# Editing a minibinder against an HMA domain-containing protein

A methionine, long, flexible and greasy, sits between two closely spaced cysteines in our target, an HMA domain-containing protein. The surface around it is made of helices and their adjoining loops.

The target sequence: MNTIKNLILFSIVLIAGKASAQQITTAELQVTGLTCSMCSQATEKSLRTLDFVEAIEPDLNKNLFAITFKKDKAVNIDQIRKKVEAAGFSVGNLTAVFNFNNTKVDDKGLATAGNNVYQFLNQKNQILNGPVTATVVDKNFISGSAFKKKAAQLKSDTYANGEGLVNGKKTRIYHLST

The starting design, a helical minibinder of 68 residues: SPSPQEERAFLRDYVSSFRRYFDAVDNGDYDAAIRIAKRFMKKNEDMLREFPIFKRLMQEILDAAQAA

The two are predicted to dock like this:
Amino acid sequence: MNTIKNLILFSIVLIAGKASAQQITTAELQVTGLTCSMCSQATEKSLRTLDFVEAIEPDLNKNLFAITFKKDKAVNIDQIRKKVEAAGFSVGNLTAVFNFNNTKVDDKGLATAGNNVYQFLNQKNQILNGPVTATVVDKNFISGSAFKKKAAQLKSDTYANGEGLVNGKKTRIYHLST
Amino acid sequence: SPSPQEERAFLRDYVSSFRRYFDAVDNGDYDAAIRIAKRFMKKNEDMLREFPIFKRLMQEILDAAQAA
Repeated sequence: MNTIKNLILFSIVLIAGKASAQQITTAELQVTGLTCSMCSQATEKSLRTLDFVEAIEPDLNKNLFAITFKKDKAVNIDQIRKKVEAAGFSVGNLTAVFNFNNTKVDDKGLATAGNNVYQFLNQKNQILNGPVTATVVDKNFISGSAFKKKAAQLKSDTYANGEGLVNGKKTRIYHLST
Repeated sequence: SPSPQEERAFLRDYVSSFRRYFDAVDNGDYDAAIRIAKRFMKKNEDMLREFPIFKRLMQEILDAAQAA
């Protein structure tokens, strides 16, 4: 086999070794303050500016957006919230389907998957494989009163700030309830 | 009542203006944030009269930038 064939085979193996499992596949986003169809349209238009969104299906009866994410893009959870806020509204609930592949949840409930670090509130010491439905319960993803109550119950600096040290570096940590 | 074309143009301007307002606030440029909000409200008076919730939302962010 010539040198060109070996380089092509090596490049193909590297691409196949990086074939991404889509880590967040869908979400149901409830938005507070959607009182009219124009309000829902403004929020949808803002969310569609995200480059990782494939499709949005609004449900006006539930003030909810069913979001499908692109397979080849990392999902930025904070950007979803920011786009809702940029339309003049607030997140009421963000529940997503996470697809884990041999992902360790440590004895503190911490897991790293893709570009994100997660703190599970009710799972520890296990390996996650396949779809997990979880709600993001960080500040500004739930009501202010619900966040204050949960922060007092958890008494966790990571929860209060949405950040913690991971390998000595200050890192965004998303808190998940299942 | 507004045409679908008028509604789409309004929504485009609203989302763009709200984004530019927050970019200005993030940069500490409250004078720009005030100008963005005021310009949007003046340009869109008729649509804001038709949809008063958007007028209230724009007034709230204008008031917030003026208080900063």

Every structure and outcome here comes from a computed model, so the effects are plausible predictions that have not been checked by measurement. Each variant is compared with the parent, meaning the best design so far.

1. V15→Y replaces a small branched side chain on the binder's first helix with a large aromatic one. The starting design has no reliable placement on the target, so V15 has no contacts to assign. The modelled interface deteriorates, and the parent stays. The variant's placement is uncertain too, which leaves crowding by tyrosine as only a guess.

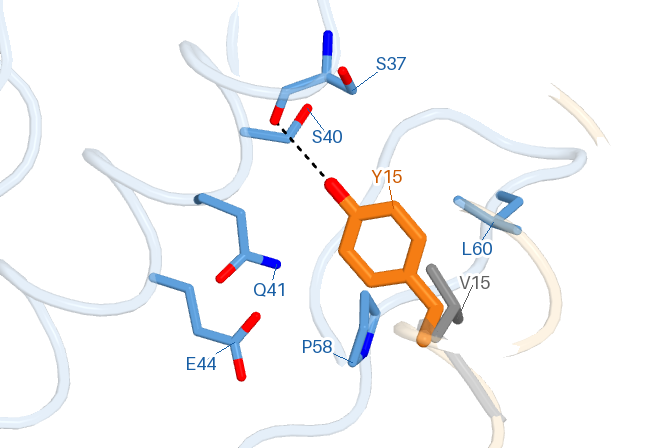
V15→Y, with the old binder laid onto the new pose, the old side chain in gray, the new one in orange, and target S37, S40, Q41, E44, P58 and L60 in blue. In every panel, a dashed line is a polar contact in that particular model; the discussion ignores those that don't recur across predictions.

2. F51→M trades a ring for a flexible chain in a binder loop whose contacts are likewise unknown. The result is a poorer modelled interface, and the edit is dropped. The ring may matter, but there is no trustworthy pose to show how.

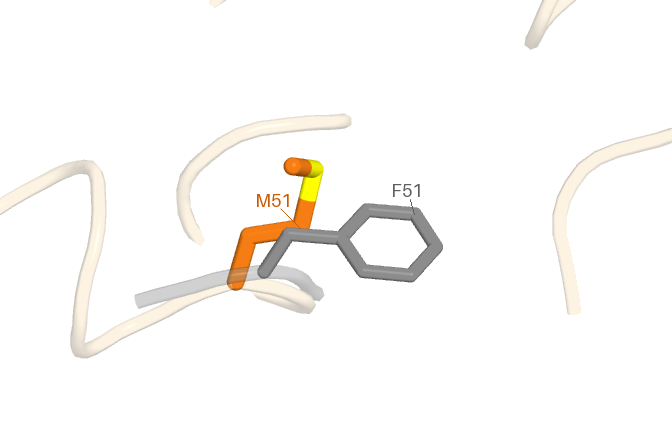
F51→M, with the old binder laid onto the new pose and no target residue near enough to draw.

3. F54→I puts a branched aliphatic residue on the binder's third helix, in place of a ring with no assignable partners. The modelled interface worsens, so F54 stays. Docking remains unresolved, though the loss of a broad, flat surface is a possible cause.

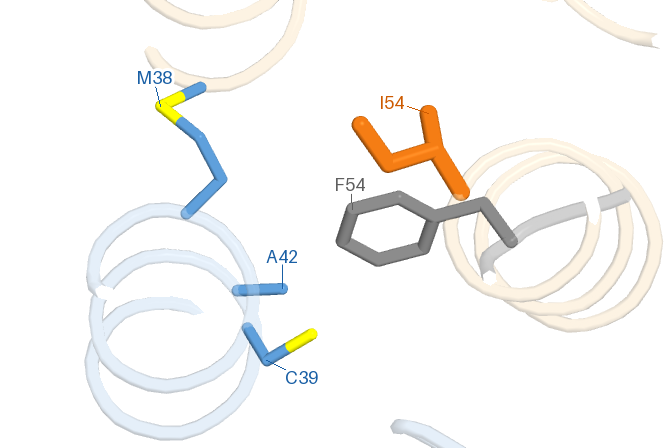
F54→I beside target M38, C39 and A42.

4. L11→I moves a side-chain branch on the first helix, again without known contacts. The modelled interface is essentially unchanged, and the parent is kept. Neither design docks convincingly, so this says little about the shape preferred here.

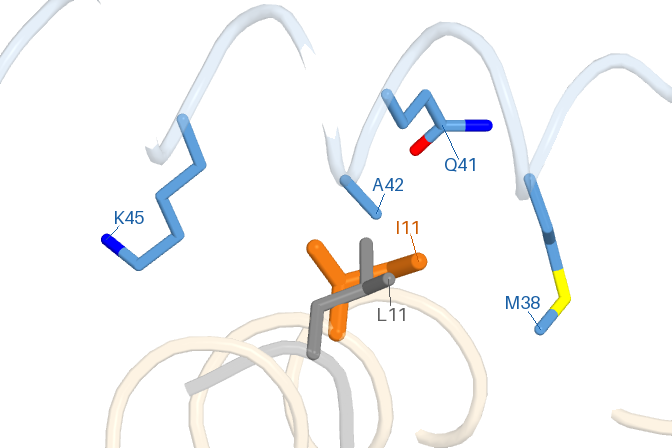
L11→I among target M38, Q41, A42 and K45.

5. F18→S shrinks a first-helix phenylalanine, its partners undefined, to a small polar residue. The modelled interface deteriorates, and serine is set aside. It may be too short to reach anything useful, although the uncertain pose cannot confirm that.

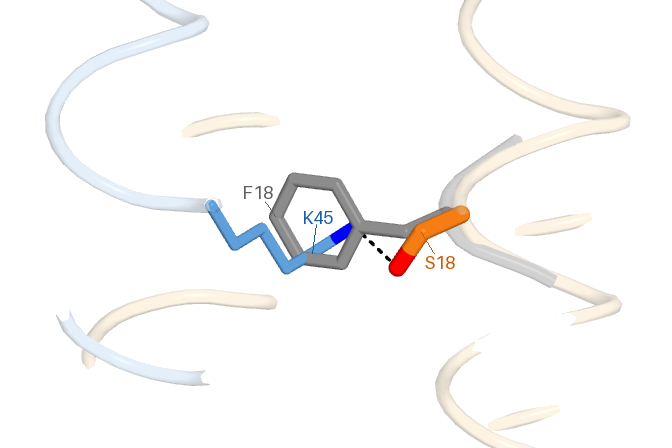
F18→S with target K45, the old binder laid onto the new pose.

6. R8→D reverses a charge on the first helix, where the arginine has no dependable contacts. The modelled interface improves, and this variant becomes the parent. The binder now settles into a credible pose, with D8 forming a salt bridge to target K45. An acid probably suits the approach to this lysine better than another positive charge does.

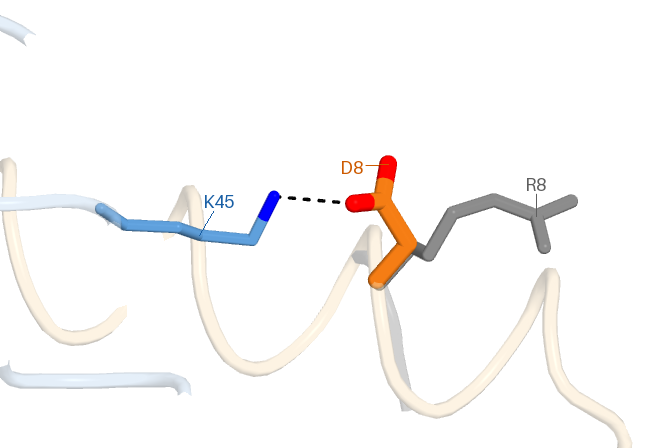
R8→D next to target K45.

7. F51→Y adds a hydroxyl to the binder's loop phenylalanine, which rests against target M38. The modelled interface holds steady, and F51 is retained. Tyrosine touches M38 as well. Given the earlier result with methionine, the aromatic ring seems to be the useful feature.

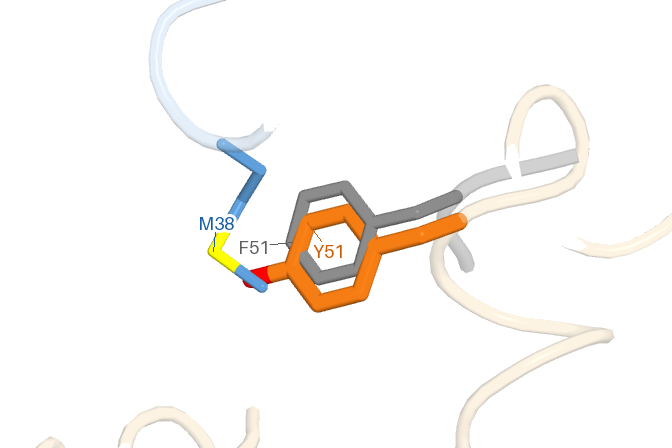
F51→Y beside target M38.

8. R12→D reverses the charge one helical turn from binder D8. The arginine lies against target K45, bringing two positive charges close together. The modelled interface improves greatly, and the edit is carried forward. D12 joins D8 in a salt bridge to K45, so the likely gain is twofold: a repulsion disappears and an attraction takes its place.

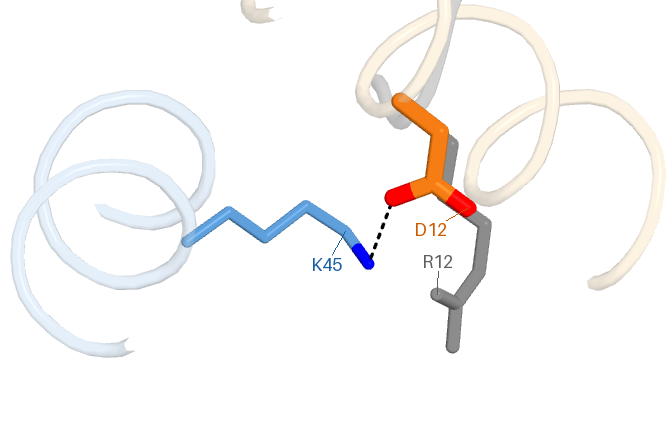
R12→D next to target K45.

9. L57→Q puts an amide on the third helix, where leucine leans on target F89. The modelled interface deteriorates, and leucine stays. Glutamine touches target G88 and hydrogen bonds to its backbone, but leaves F89. An amide already bonds well with water, so the new bond probably fails to repay the lost hydrophobic contact.

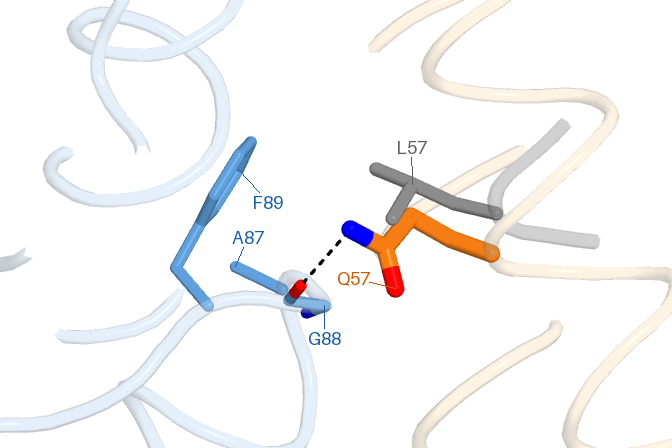
L57→Q with target A87, G88 and F89.

10. L11→V shortens the first-helix leucine nestled among target M38, Q41, A42 and K45. This gives a worse modelled interface and is not kept. Valine reaches the same four residues. Elsewhere, binder F54 trades target A42 for C36, while binder F18 and M47 pick up target A87 and M38, respectively. These contacts don't clearly explain the decline, though the shorter side chain may shift how the binder sits.

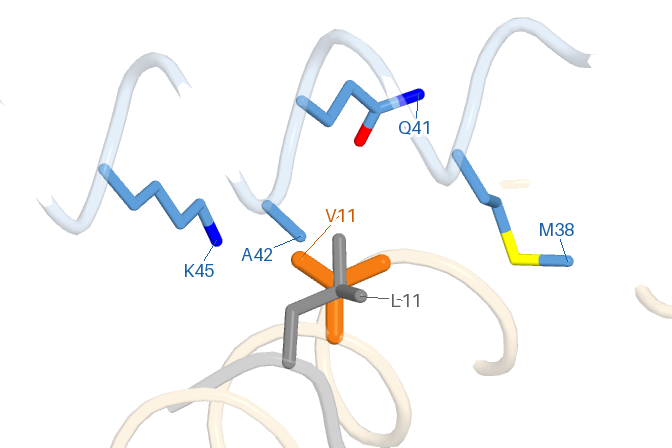
L11→V among target M38, Q41, A42 and K45.

11. F54→M replaces the third-helix ring that spans target M38, C39 and A42. The modelled interface deteriorates sharply, leaving the parent in place. Methionine keeps only M38. Binder F10 also loses M38, although binder D12 and F18 gain packing against target K45 and A87, respectively. Since isoleucine fares poorly too, this position appears to need the ring's shape as well as its greasiness.

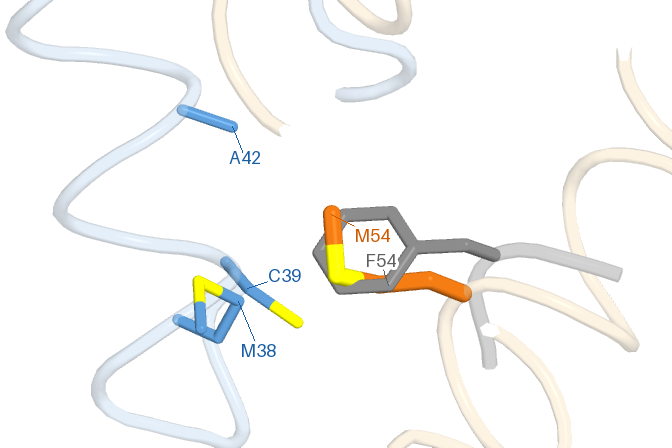
F54→M beside target M38, C39 and A42.

12. F18→R places a long, positive side chain on the first helix, where phenylalanine touches target A86 and G88. A large improvement in the modelled interface makes this the new parent. R18 lies along target A86 and A87 and hydrogen bonds to the A86 backbone, while binder L57 gains contact with G88. A target helix ends here, and its exposed carbonyls plausibly welcome a positive donor with a reach that serine lacks.

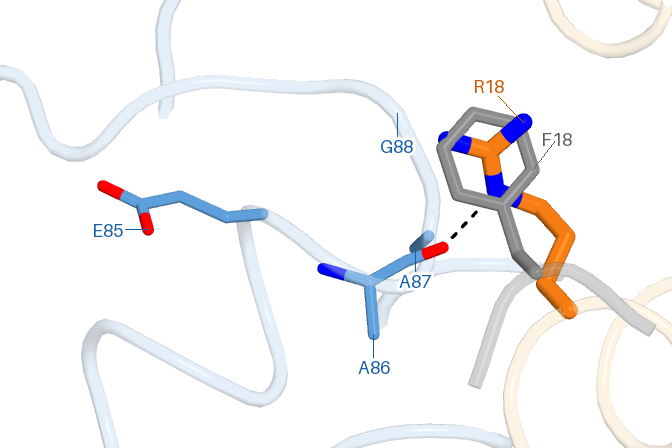
F18→R with target E85, A86, A87 and G88.

13. V15→N makes a first-helix position polar where valine fits against target A42, K45 and S46. The modelled interface worsens, and valine remains. Asparagine hydrogen bonds to the A42 backbone but gives up that packing, and binder F22 loses target A86. Together with the tyrosine result, this suggests a spot for something compact and nonpolar.

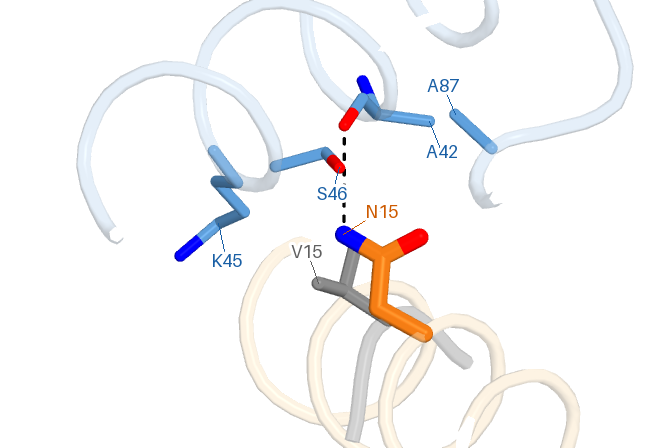
V15→N with target A42, K45, S46 and A87.

14. L11→D adds another acid to the first helix, replacing a leucine that now touches target M38, Q41 and K45. The modelled interface deteriorates badly, and the edit is discarded. Aspartate keeps Q41 and K45 but loses M38, while binder V15 lets go of target A42 and binder F22 of target A86. A short, charged group is probably poor cover for the methionine.

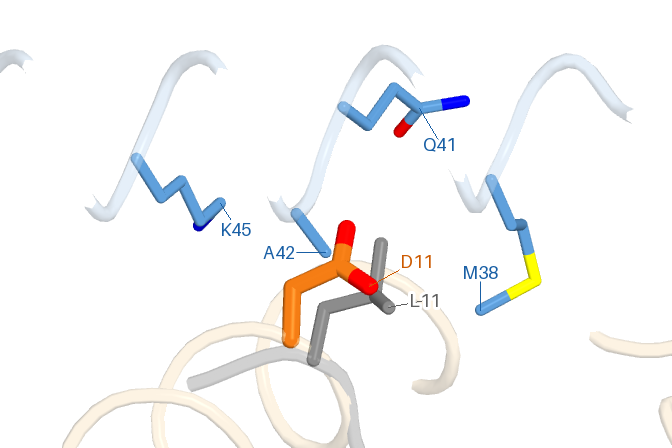
L11→D among target M38, Q41, A42 and K45.

15. F10→L trims a first-helix residue that sits against target M38. There is little change in the modelled interface, and the parent stands. Leucine only grazes M38, and binder F54 and L57 lose target C39 and G88, respectively. Other binder residues surround M38, which may make this ring dispensable.

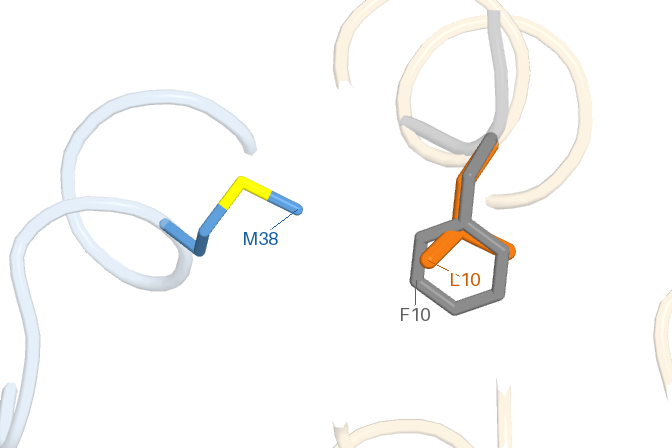
F10→L beside target M38.

16. L11→E substitutes a longer acid for the first-helix leucine that contacts target M38, Q41 and K45. The modelled interface is far worse, so leucine is retained. Glutamate keeps Q41 and K45 and forms a salt bridge with the latter. Binder D8 adds a backbone hydrogen bond to K45, and binder M47 reaches M38. Yet position 11 loses M38, and binder F54 loses target A42. As with aspartate, charge seems unable to replace leucine's nonpolar fit.

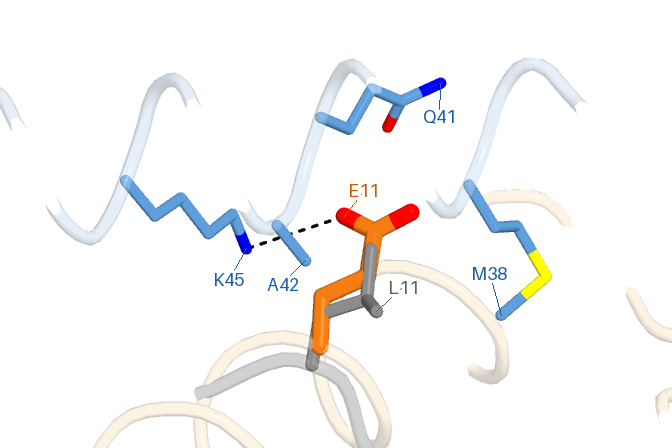
L11→E among target M38, Q41, A42 and K45.

The best design overall is R8→D + R12→D + F18→R. Its modelled interface is far better than that of the start, and is predicted with confidence.

Its sequence: SPSPQEEDAFLDDYVSSRRRYFDAVDNGDYDAAIRIAKRFMKKNEDMLREFPIFKRLMQEILDAAQAA

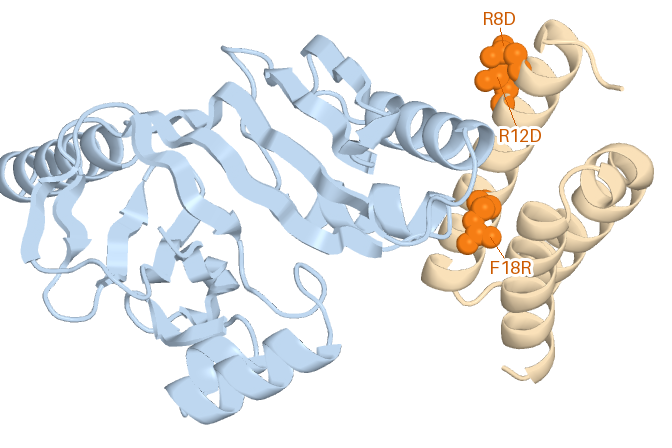
The final complex, with the target in pale blue, the binder in pale orange and the side chains that differ from the start as orange spheres.

Against this target, the predictions favor a hydrophobic core with well-placed charges around it. Binder L11 and F54 carry the core: leucine covers target M38, Q41 and K45, and the aromatic ring spans M38, C39 and A42. A compact nonpolar residue at binder position 15, an aromatic at 51 and a leucine at 57 support them, while position 10 tolerates leucine. Binder E7, Y14, F22 and I53 also touch the target, but no variant tests them.

The favored charges are acids at binder positions 8 and 12, facing target K45, and an arginine at 18, reaching the backbone of target A86. The predictions argue against positive charge beside K45, acids or a shorter side chain at position 11, and removing the ring at 54. They also disfavor giving up nonpolar packing for a single hydrogen bond at 15 or 57.